Lecture notes: a nanobody against a mixed-charge site on a DUF2584 domain-containing protein

The target is a DUF2584 domain-containing protein from Piscibacillus halophilus. The binder is a nanobody, and both chains are numbered sequentially from their first residue. Every structure and every outcome described here was computed; none was measured in a laboratory.

Target sequence: MPTPLTMEWRIVTNGDEKRIKEDHDIFEITFDGYKLFPIDETVEVVRKPGYDKKGVAKVVKLVFENQQTICHYQLISLRSVN

Starting nanobody sequence: QVQLQESGGGLVQAGGSLRVSCAASGRIRFFDAMAWFRQAPGKEREFLAAMLLLDGAEYGDSVRGRFTISRDYAKNSVDLQLDGLRPEDTAVYYCAASLQFSDSLGEEEFQYWGQGTQVTVSS

The two are predicted to dock like this:
Amino acid sequence: MPTPLTMEWRIVTNGDEKRIKEDHDIFEITFDGYKLFPIDETVEVVRKPGYDKKGVAKVVKLVFENQQTICHYQLISLRSVN
Amino acid sequence: QVQLQESGGGLVQAGGSLRVSCAASGRIRFFDAMAWFRQAPGKEREFLAAMLLLDGAEYGDSVRGRFTISRDYAKNSVDLQLDGLRPEDTAVYYCAASLQFSDSLGEEEFQYWGQGTQVTVSS
Repeated sequence: MPTPLTMEWRIVTNGDEKRIKEDHDIFEITFDGYKLFPIDETVEVVRKPGYDKKGVAKVVKLVFENQQTICHYQLISLRSVN
Repeated sequence: QVQLQESGGGLVQAGGSLRVSCAASGRIRFFDAMAWFRQAPGKEREFLAAMLLLDGAEYGDSVRGRFTISRDYAKNSVDLQLDGLRPEDTAVYYCAASLQFSDSLGEEEFQYWGQGTQVTVSS
């Protein structure tokens, strides 16, 4: 069953992200499977699907190996919905 | 080089309200957690509330329903609205921040602390 690659515009972290550079707000998250994120565009970051707490990030690195995607992203801004 | 500065403390009558604020300065803009603690004379420092990055708020049992935490990411600040104040709420209120997510929100999980702001509740 071939699975076409679809461009992902949202990172859903489920709390699995780790900060890897403190003063640049760069985080790492690893996904099972191969997920394609835009490199030159911003993406949305949420901790849980459907949650109103949303971030805007720039994906700075993607590594595809061992049926996993390692994603580095820099958090740029956060939206606070009161 | 990170600094946390509290403000908004003061004297208030029982049943009153007060808002304490904490502004963070320095290069770090998106702390994994920002939190409020308090310490009354002769007591241990007590967790009040925390706002987790891209997540909701957590509250200590003693203040649930009376205090409300909010975080302003544009100002890199965190506020605590103190409602229904009682004389036993008299304490120094401390802002804290963390760069490391944890399941525990004890004071040992926070690397940055403000100097505190005094809240005094009179009868």

The site poses two chemical problems side by side. One part is a greasy strand surface, built from target residues such as F27, V45, L75, I76 and L78, which rewards nonpolar side chains that fill space. Around it lie loops where acids (E17, E22, D23, D25) sit among bases (K18, R19, R47, K53, K54), so a charge that suits one neighbor may offend the next.

In the starting model, binder F30 in CDR1 lay over the strands, with L53 and L54 of CDR2 beside it. Binder R27, D32 and D55 formed salt bridges with target D23, R19 and R47, respectively. In CDR3, L99 rested on R19 and E22, and F101 on R47. Each variant below was built on the best design so far.

1. The first variant carried F30→W/G56→T. Binder F30 in CDR1 covered target D25, L75, I76, S77 and L78, and its backbone hydrogen-bonded to R19; G56 in CDR2 had no steady contact. Due to F30→W/G56→T, the interaction was predicted to be badly undermined, and the best design so far stayed as it was. The model gave no reliable placement for the new side chains. One possible reason is that tryptophan was too large for the space phenylalanine had filled, but the paired edits cannot be separated.

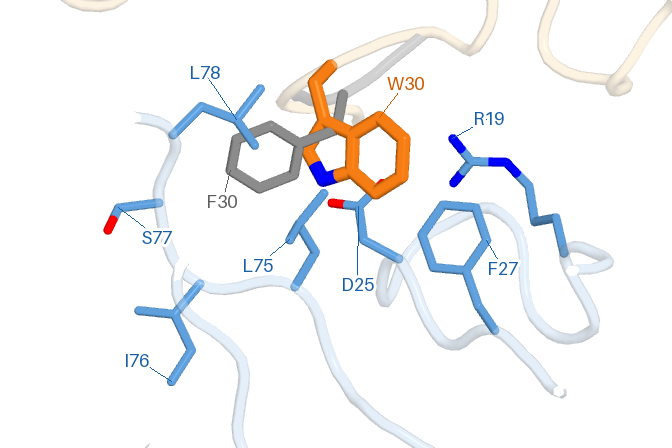
Close-up of F30→W, laid onto the earlier design's pose, with the old side chain gray, the new one orange and target residues including R19, D25, L75 and L78 blue. Only one of the repeated predictions is pictured each time, with dashes for its possible hydrogen bonds; the description keeps to bonds found in a majority of the models.

2. The next variant carried L53→V/D55→E, both in CDR2. Binder L53 touched target F27, L75 and L78, while D55 formed a salt bridge with R47. Judged against the best design so far, L53→V/D55→E was predicted to confer improved binding to the target, and both edits were carried forward. V53 kept only L78 among its nonpolar contacts but gained a backbone hydrogen bond to R47. E55 kept the salt bridge and also lay against R47, perhaps because its longer chain offered more surface. Which edit helped more is unknown.

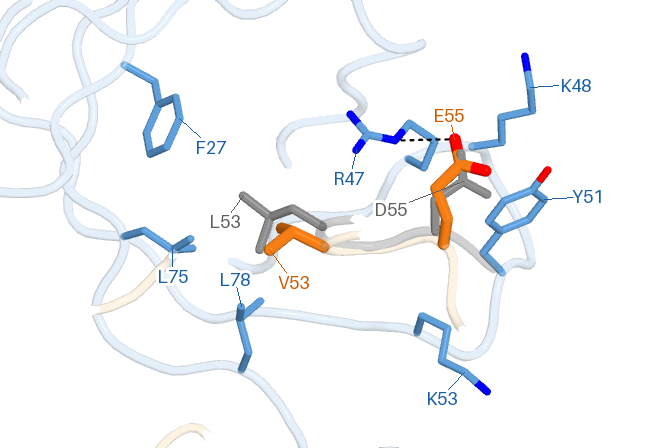
Close-up of L53→V and D55→E, with target residues including F27, R47, L75 and L78.

3. Three CDR1 edits came together: I28→S/R29→L/F30→D. Binder I28 touched target E22, the backbone of R29 hydrogen-bonded to D25, and F30 covered the strands, its backbone now bonded to both R19 and D25. Relative to the best design so far, I28→S/R29→L/F30→D was predicted to make the binder a far poorer binder of the target, and none of the edits was kept. No trustworthy new contacts could be read from the model. A likely contributor is the aspartate at position 30, which would set a charge against a greasy surface and close to D25.

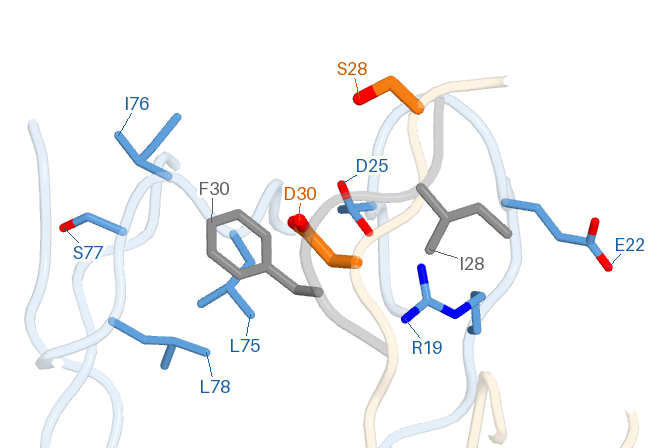
Close-up of F30→D and I28→S, laid onto the earlier design's pose, with target residues including R19, E22, D25, L75 and L78.

4. A single CDR1 edit followed, D32→Y. Binder D32 held a salt bridge with target R19 but also sat near E17, another negative charge. Summary: D32→Y and predicted binding to the target; direction, downward. D32 was therefore retained. Y32 made only slight contact with R19 and R47. The likely reason is that the salt bridge was lost and the larger ring found little to replace it.

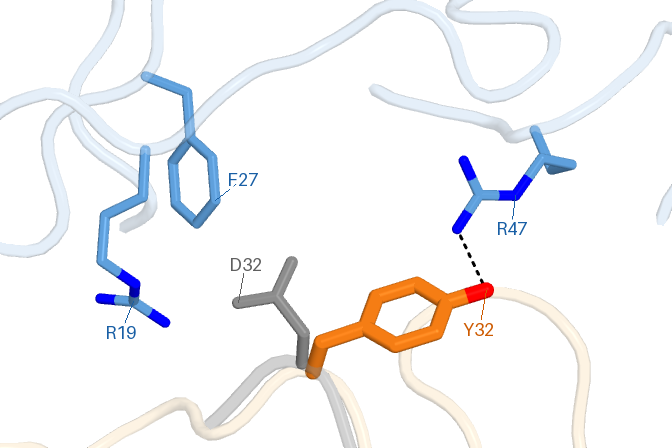
Close-up of D32→Y, with target residues R19, F27 and R47.

5. In CDR3, the edit was F101→Y, which adds one hydroxyl to the ring. Binder F101 lay against target G15 and R47. Due to F101→Y, the interaction was predicted to be reinforced, and Y101 was carried forward. The ring kept the same two neighbors. Nearby, binder Q100 now touched K18, and its side chain hydrogen-bonded to the backbone of R19. The added hydroxyl probably suited these polar surroundings, though no direct hydrogen bond from it was seen.

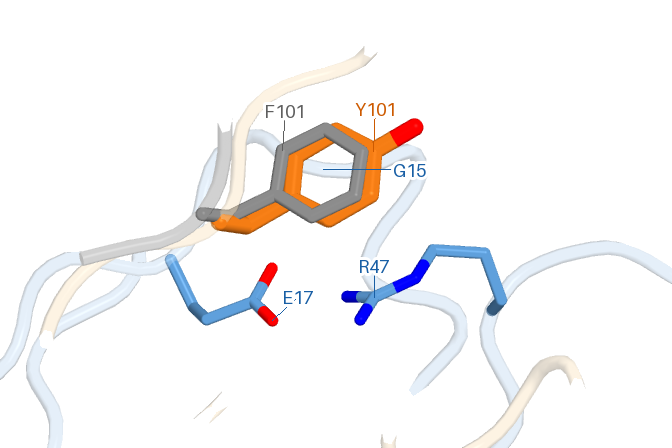
Close-up of F101→Y, with target residues G15, E17 and R47.

6. This variant paired F30→V/E55→M. Binder F30 covered target D25, L75, I76, S77 and L78, and E55 held its salt bridge with R47. Judged against the best design so far, F30→V/E55→M was predicted to confer greatly diminished binding to the target, and neither edit was kept. The new contacts could not be modelled with confidence. Valine covers less surface than phenylalanine, and methionine cannot pair with arginine's charge; either loss could have contributed.

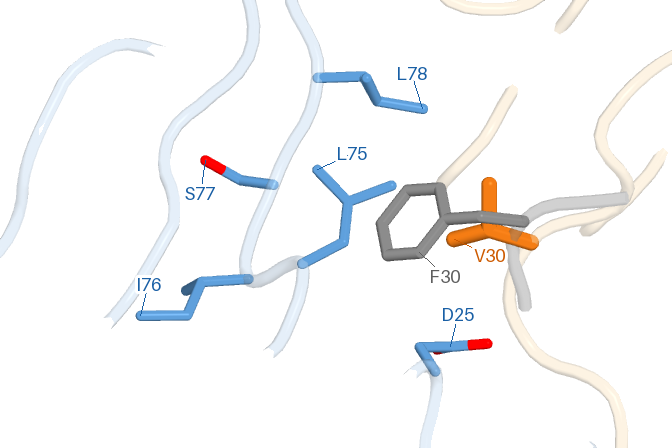
Close-up of F30→V, with target residues D25, L75, I76, S77 and L78.

7. The edit here was Y101→I, an aromatic ring exchanged for a branched aliphatic chain. Binder Y101 lay against target G15 and R47. Relative to the best design so far, Y101→I was predicted to make the binder a far poorer binder of the target, so Y101 stayed. I101 held no steady contact, and its neighbors suffered too: L99 lost its backbone hydrogen bond to R19, and Q100 lost K18. Isoleucine is probably too short, and lacks the flat ring, to cover R47 as tyrosine did.

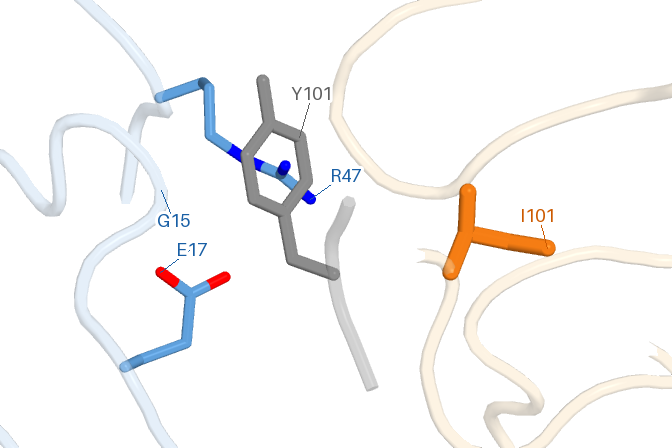
Close-up of Y101→I, with target residues G15, E17 and R47.

8. Three edits were combined: G56→S/L99→D/Y101→S. Binder G56 only grazed target K53; L99 touched R19 and E22, with a backbone hydrogen bond to R19; Y101 covered G15 and R47. Summary: G56→S/L99→D/Y101→S and predicted binding to the target; direction, steeply downward. All three were dropped, and the model offered no dependable new contacts. Serine at 101 would give up the ring, and aspartate at 99 would bring a negative charge near E22, but their shares cannot be divided.

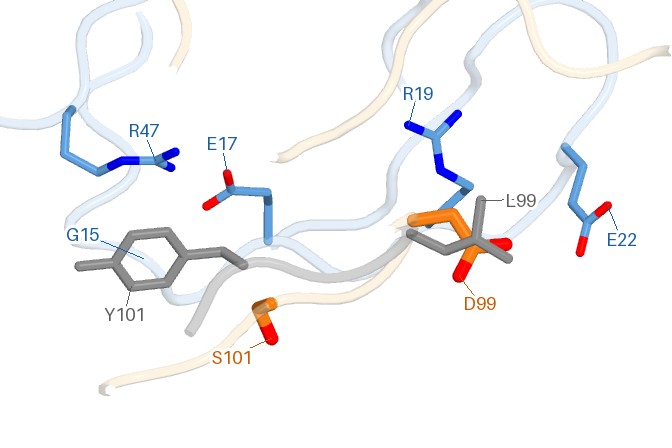
Close-up of Y101→S and L99→D, laid onto the earlier design's pose, with target residues including G15, R19, E22 and R47.

9. Position 101 changed alone again, by Y101→Q. Binder Y101 still lay against target G15 and R47. Due to Y101→Q, the interaction was predicted to be severely undermined, and the edit was not kept. Q101 had only faint contact with E17 and R47, and Q100 lost both K18 and its hydrogen bond to the backbone of R19. Glutamine is polar but has no ring, which suggests that polarity alone could not do tyrosine's job.

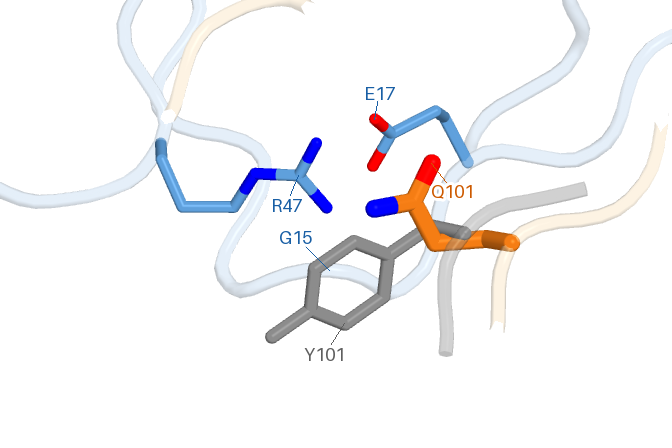
Close-up of Y101→Q, with target residues G15, E17 and R47.

10. The variant carried I28→V/R29→Q/Q100→E. Binder I28 touched target E22, the backbone of R29 hydrogen-bonded to D25, and Q100 touched K18 while its side chain bonded to the backbone of R19. Judged against the best design so far, I28→V/R29→Q/Q100→E was predicted to confer much weaker binding to the target, and no edit was kept. The new contacts were too uncertain to read, so the contacts do not show which edit did the harm.

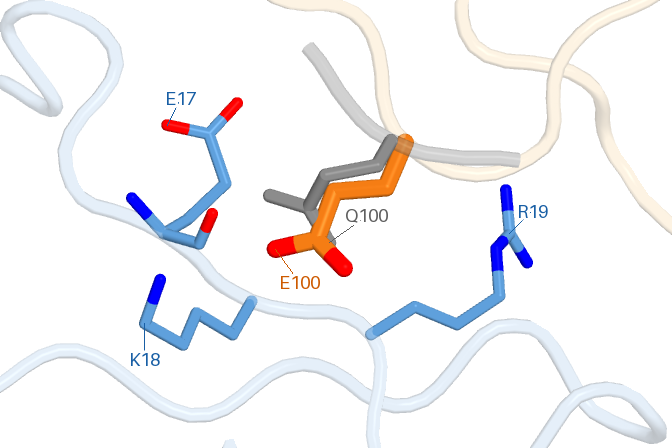
Close-up of Q100→E, laid onto the earlier design's pose, with target residues E17, K18 and R19.

11. A single CDR3 edit, Q100→D, tested a shorter acid at the same position. Binder Q100 touched target K18 and hydrogen-bonded through its side chain to the backbone of R19. Relative to the best design so far, Q100→D was predicted to make the binder an equivalent binder of the target, and Q100 was retained. D100 kept the hydrogen bond but lost K18. Keeping that bond may explain why so little changed.

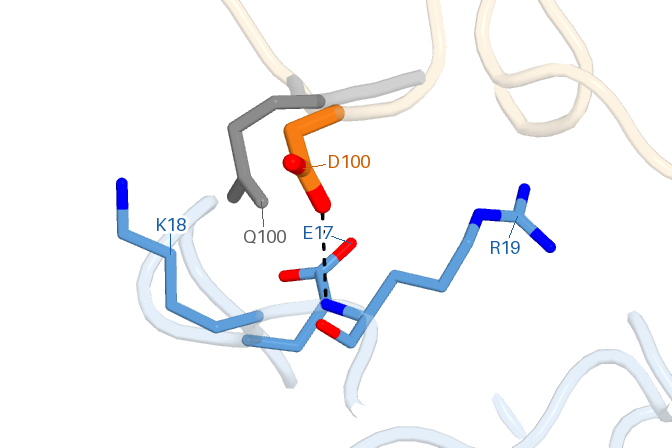
Close-up of Q100→D, with target residues E17, K18 and R19.

12. Here F30→E was made alone. Binder F30 covered target D25, L75, I76, S77 and L78, and its backbone bonded to R19 and D25. Summary: F30→E and predicted binding to the target; direction, steeply downward. F30 stayed. The model did not settle on a reliable placement for E30. A charged side chain is a poor match for a greasy surface, and D25 nearby carries the same charge.

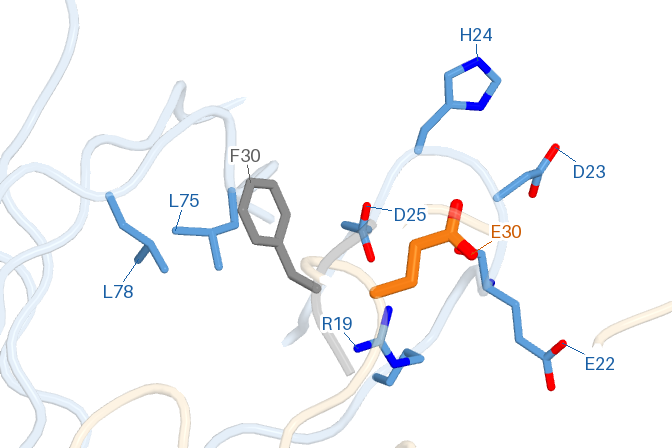
Close-up of F30→E, laid onto the earlier design's pose, with target residues including R19, D25, L75 and L78.

13. The pair R27→M/V53→L followed. Binder R27 lay against target D23; V53 touched L78 and hydrogen-bonded through its backbone to R47. Due to R27→M/V53→L, the interaction was predicted to be undermined, and neither edit was kept. L53 gained L75, and M27 still touched D23, but L99 and Q100 lost their hydrogen bonds to R19. Methionine gives up a positive charge facing an acid, a plausible cost, though the two edits were not tested apart.

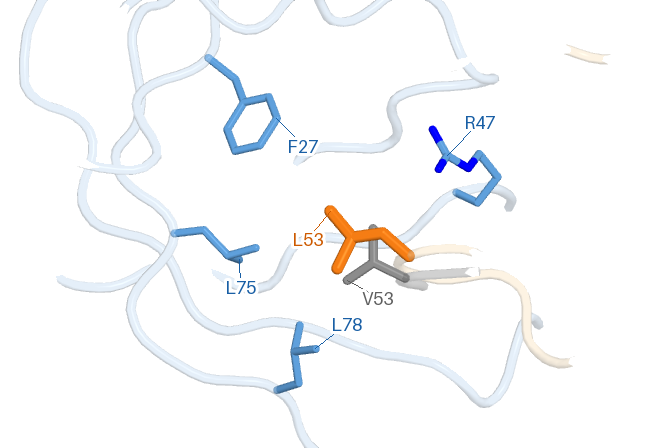
Close-up of V53→L, with target residues F27, R47, L75 and L78.

14. Three edits came together: D32→Q/V53→L/L54→F. Binder D32 sat near the like charge of target E17, V53 touched L78 with a backbone hydrogen bond to R47, and L54 touched V45, R47 and K54. Judged against the best design so far, D32→Q/V53→L/L54→F was predicted to confer improved binding to the target, and all three were carried forward. Q32 hydrogen-bonded to both E17 and R47; L53 reached L75 and L78 but lost its backbone bond; F54 added K53, G55 and L78. A neutral amide can serve an acid and a base at once, and a larger ring covers more surface, but the credit remains shared.

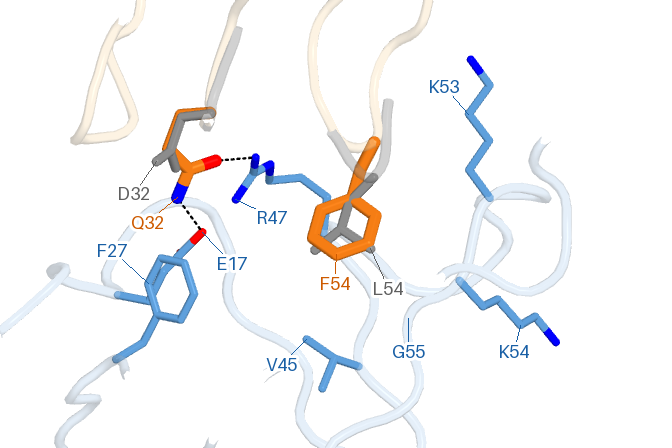
Close-up of L54→F and D32→Q, with target residues including E17, V45, R47, K53 and K54.

15. The edit Y101→F removed only the hydroxyl. Binder Y101 lay against target G15 and R47. Relative to the best design so far, Y101→F was predicted to make the binder a poorer binder of the target, and Y101 was retained. F101 kept both neighbors, but Q32 lost its hydrogen bond to E17 and F54 lost G55. The hydroxyl therefore seems to matter, perhaps by suiting the polar surroundings.

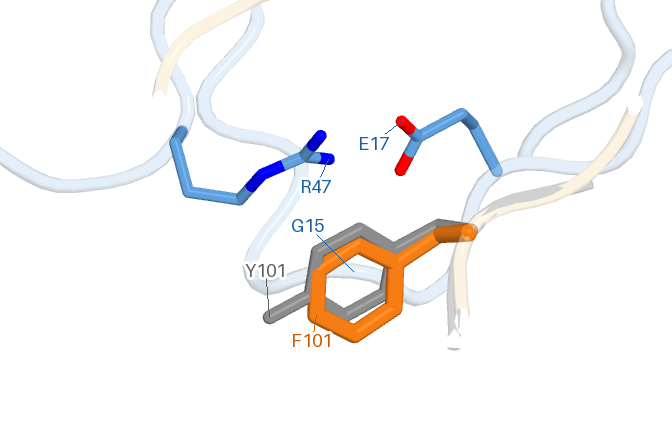
Close-up of Y101→F, with target residues G15, E17 and R47.

16. The edit Q32→E exchanged a neutral amide for an acid of similar size. Binder Q32 hydrogen-bonded to target E17 and R47. Summary: Q32→E and predicted binding to the target; direction, steeply downward. Q32 stayed. E32 formed a salt bridge with R47 but set its negative charge close to E17, and I28 lost R19 and D23. Repulsion from E17 probably outweighed the attraction to R47.

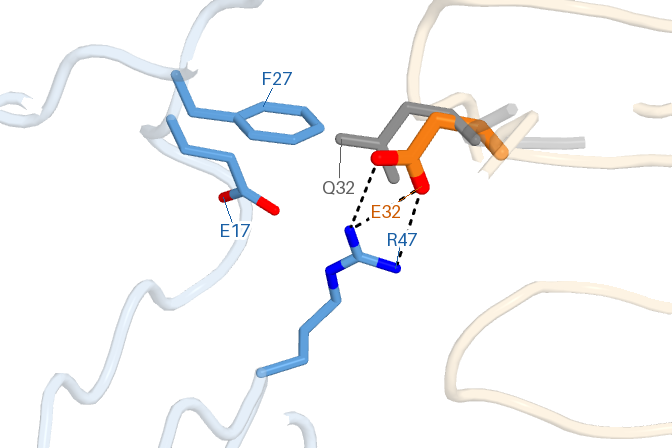
Close-up of Q32→E, with target residues E17, F27 and R47.

The overall best was the variant of paragraph 14, predicted to bind far better than the starting design. It differs from the start by D32→Q, L54→F, D55→E and F101→Y; position 53 went to valine and came back to leucine.

Final nanobody sequence: QVQLQESGGGLVQAGGSLRVSCAASGRIRFFQAMAWFRQAPGKEREFLAAMLLFEGAEYGDSVRGRFTISRDYAKNSVDLQLDGLRPEDTAVYYCAASLQYSDSLGEEEFQYWGQGTQVTVSS

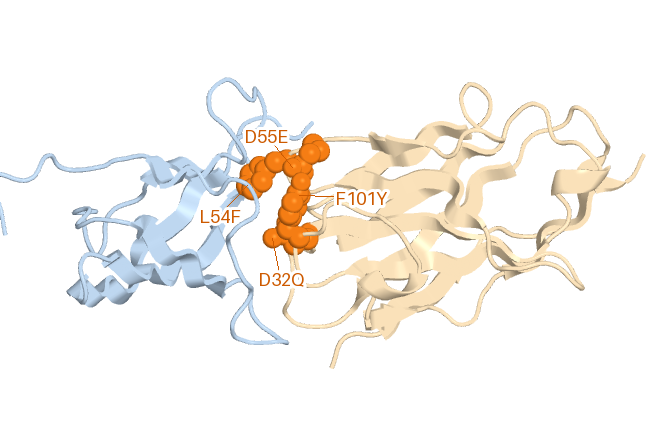
The whole final complex, with the target pale blue, the binder pale orange and the side chains that differ from the start shown as orange spheres.

What does this target want from a binder? The predictions favor phenylalanine at binder position 30, over target L75, I76 and L78: glutamate failed there alone, and tryptophan, aspartate and valine failed in company. At 101, they favor an aromatic ring with a hydroxyl beside G15 and R47; phenylalanine was weaker, and isoleucine and glutamine were far weaker. At 32, between E17 and R47, a neutral side chain that can hydrogen-bond to both looks best, while glutamate and the bulky tyrosine are to be avoided.

Other lessons are less certain because edits came together. Glutamate at 55, facing R47, and phenylalanine at 54, across V45 and the neighboring basic residues, each arrived in an improved variant. Position 53 accepts leucine or valine, with no clear preference. Position 100 tolerates aspartate about as well as glutamine. Changes at 27, 28, 29 and 99 appeared only in weaker combinations, so keeping the original residues is the cautious choice. Overall, the predictions favor broad nonpolar cover on the strands, and around the loops, side chains matched to both charges rather than one.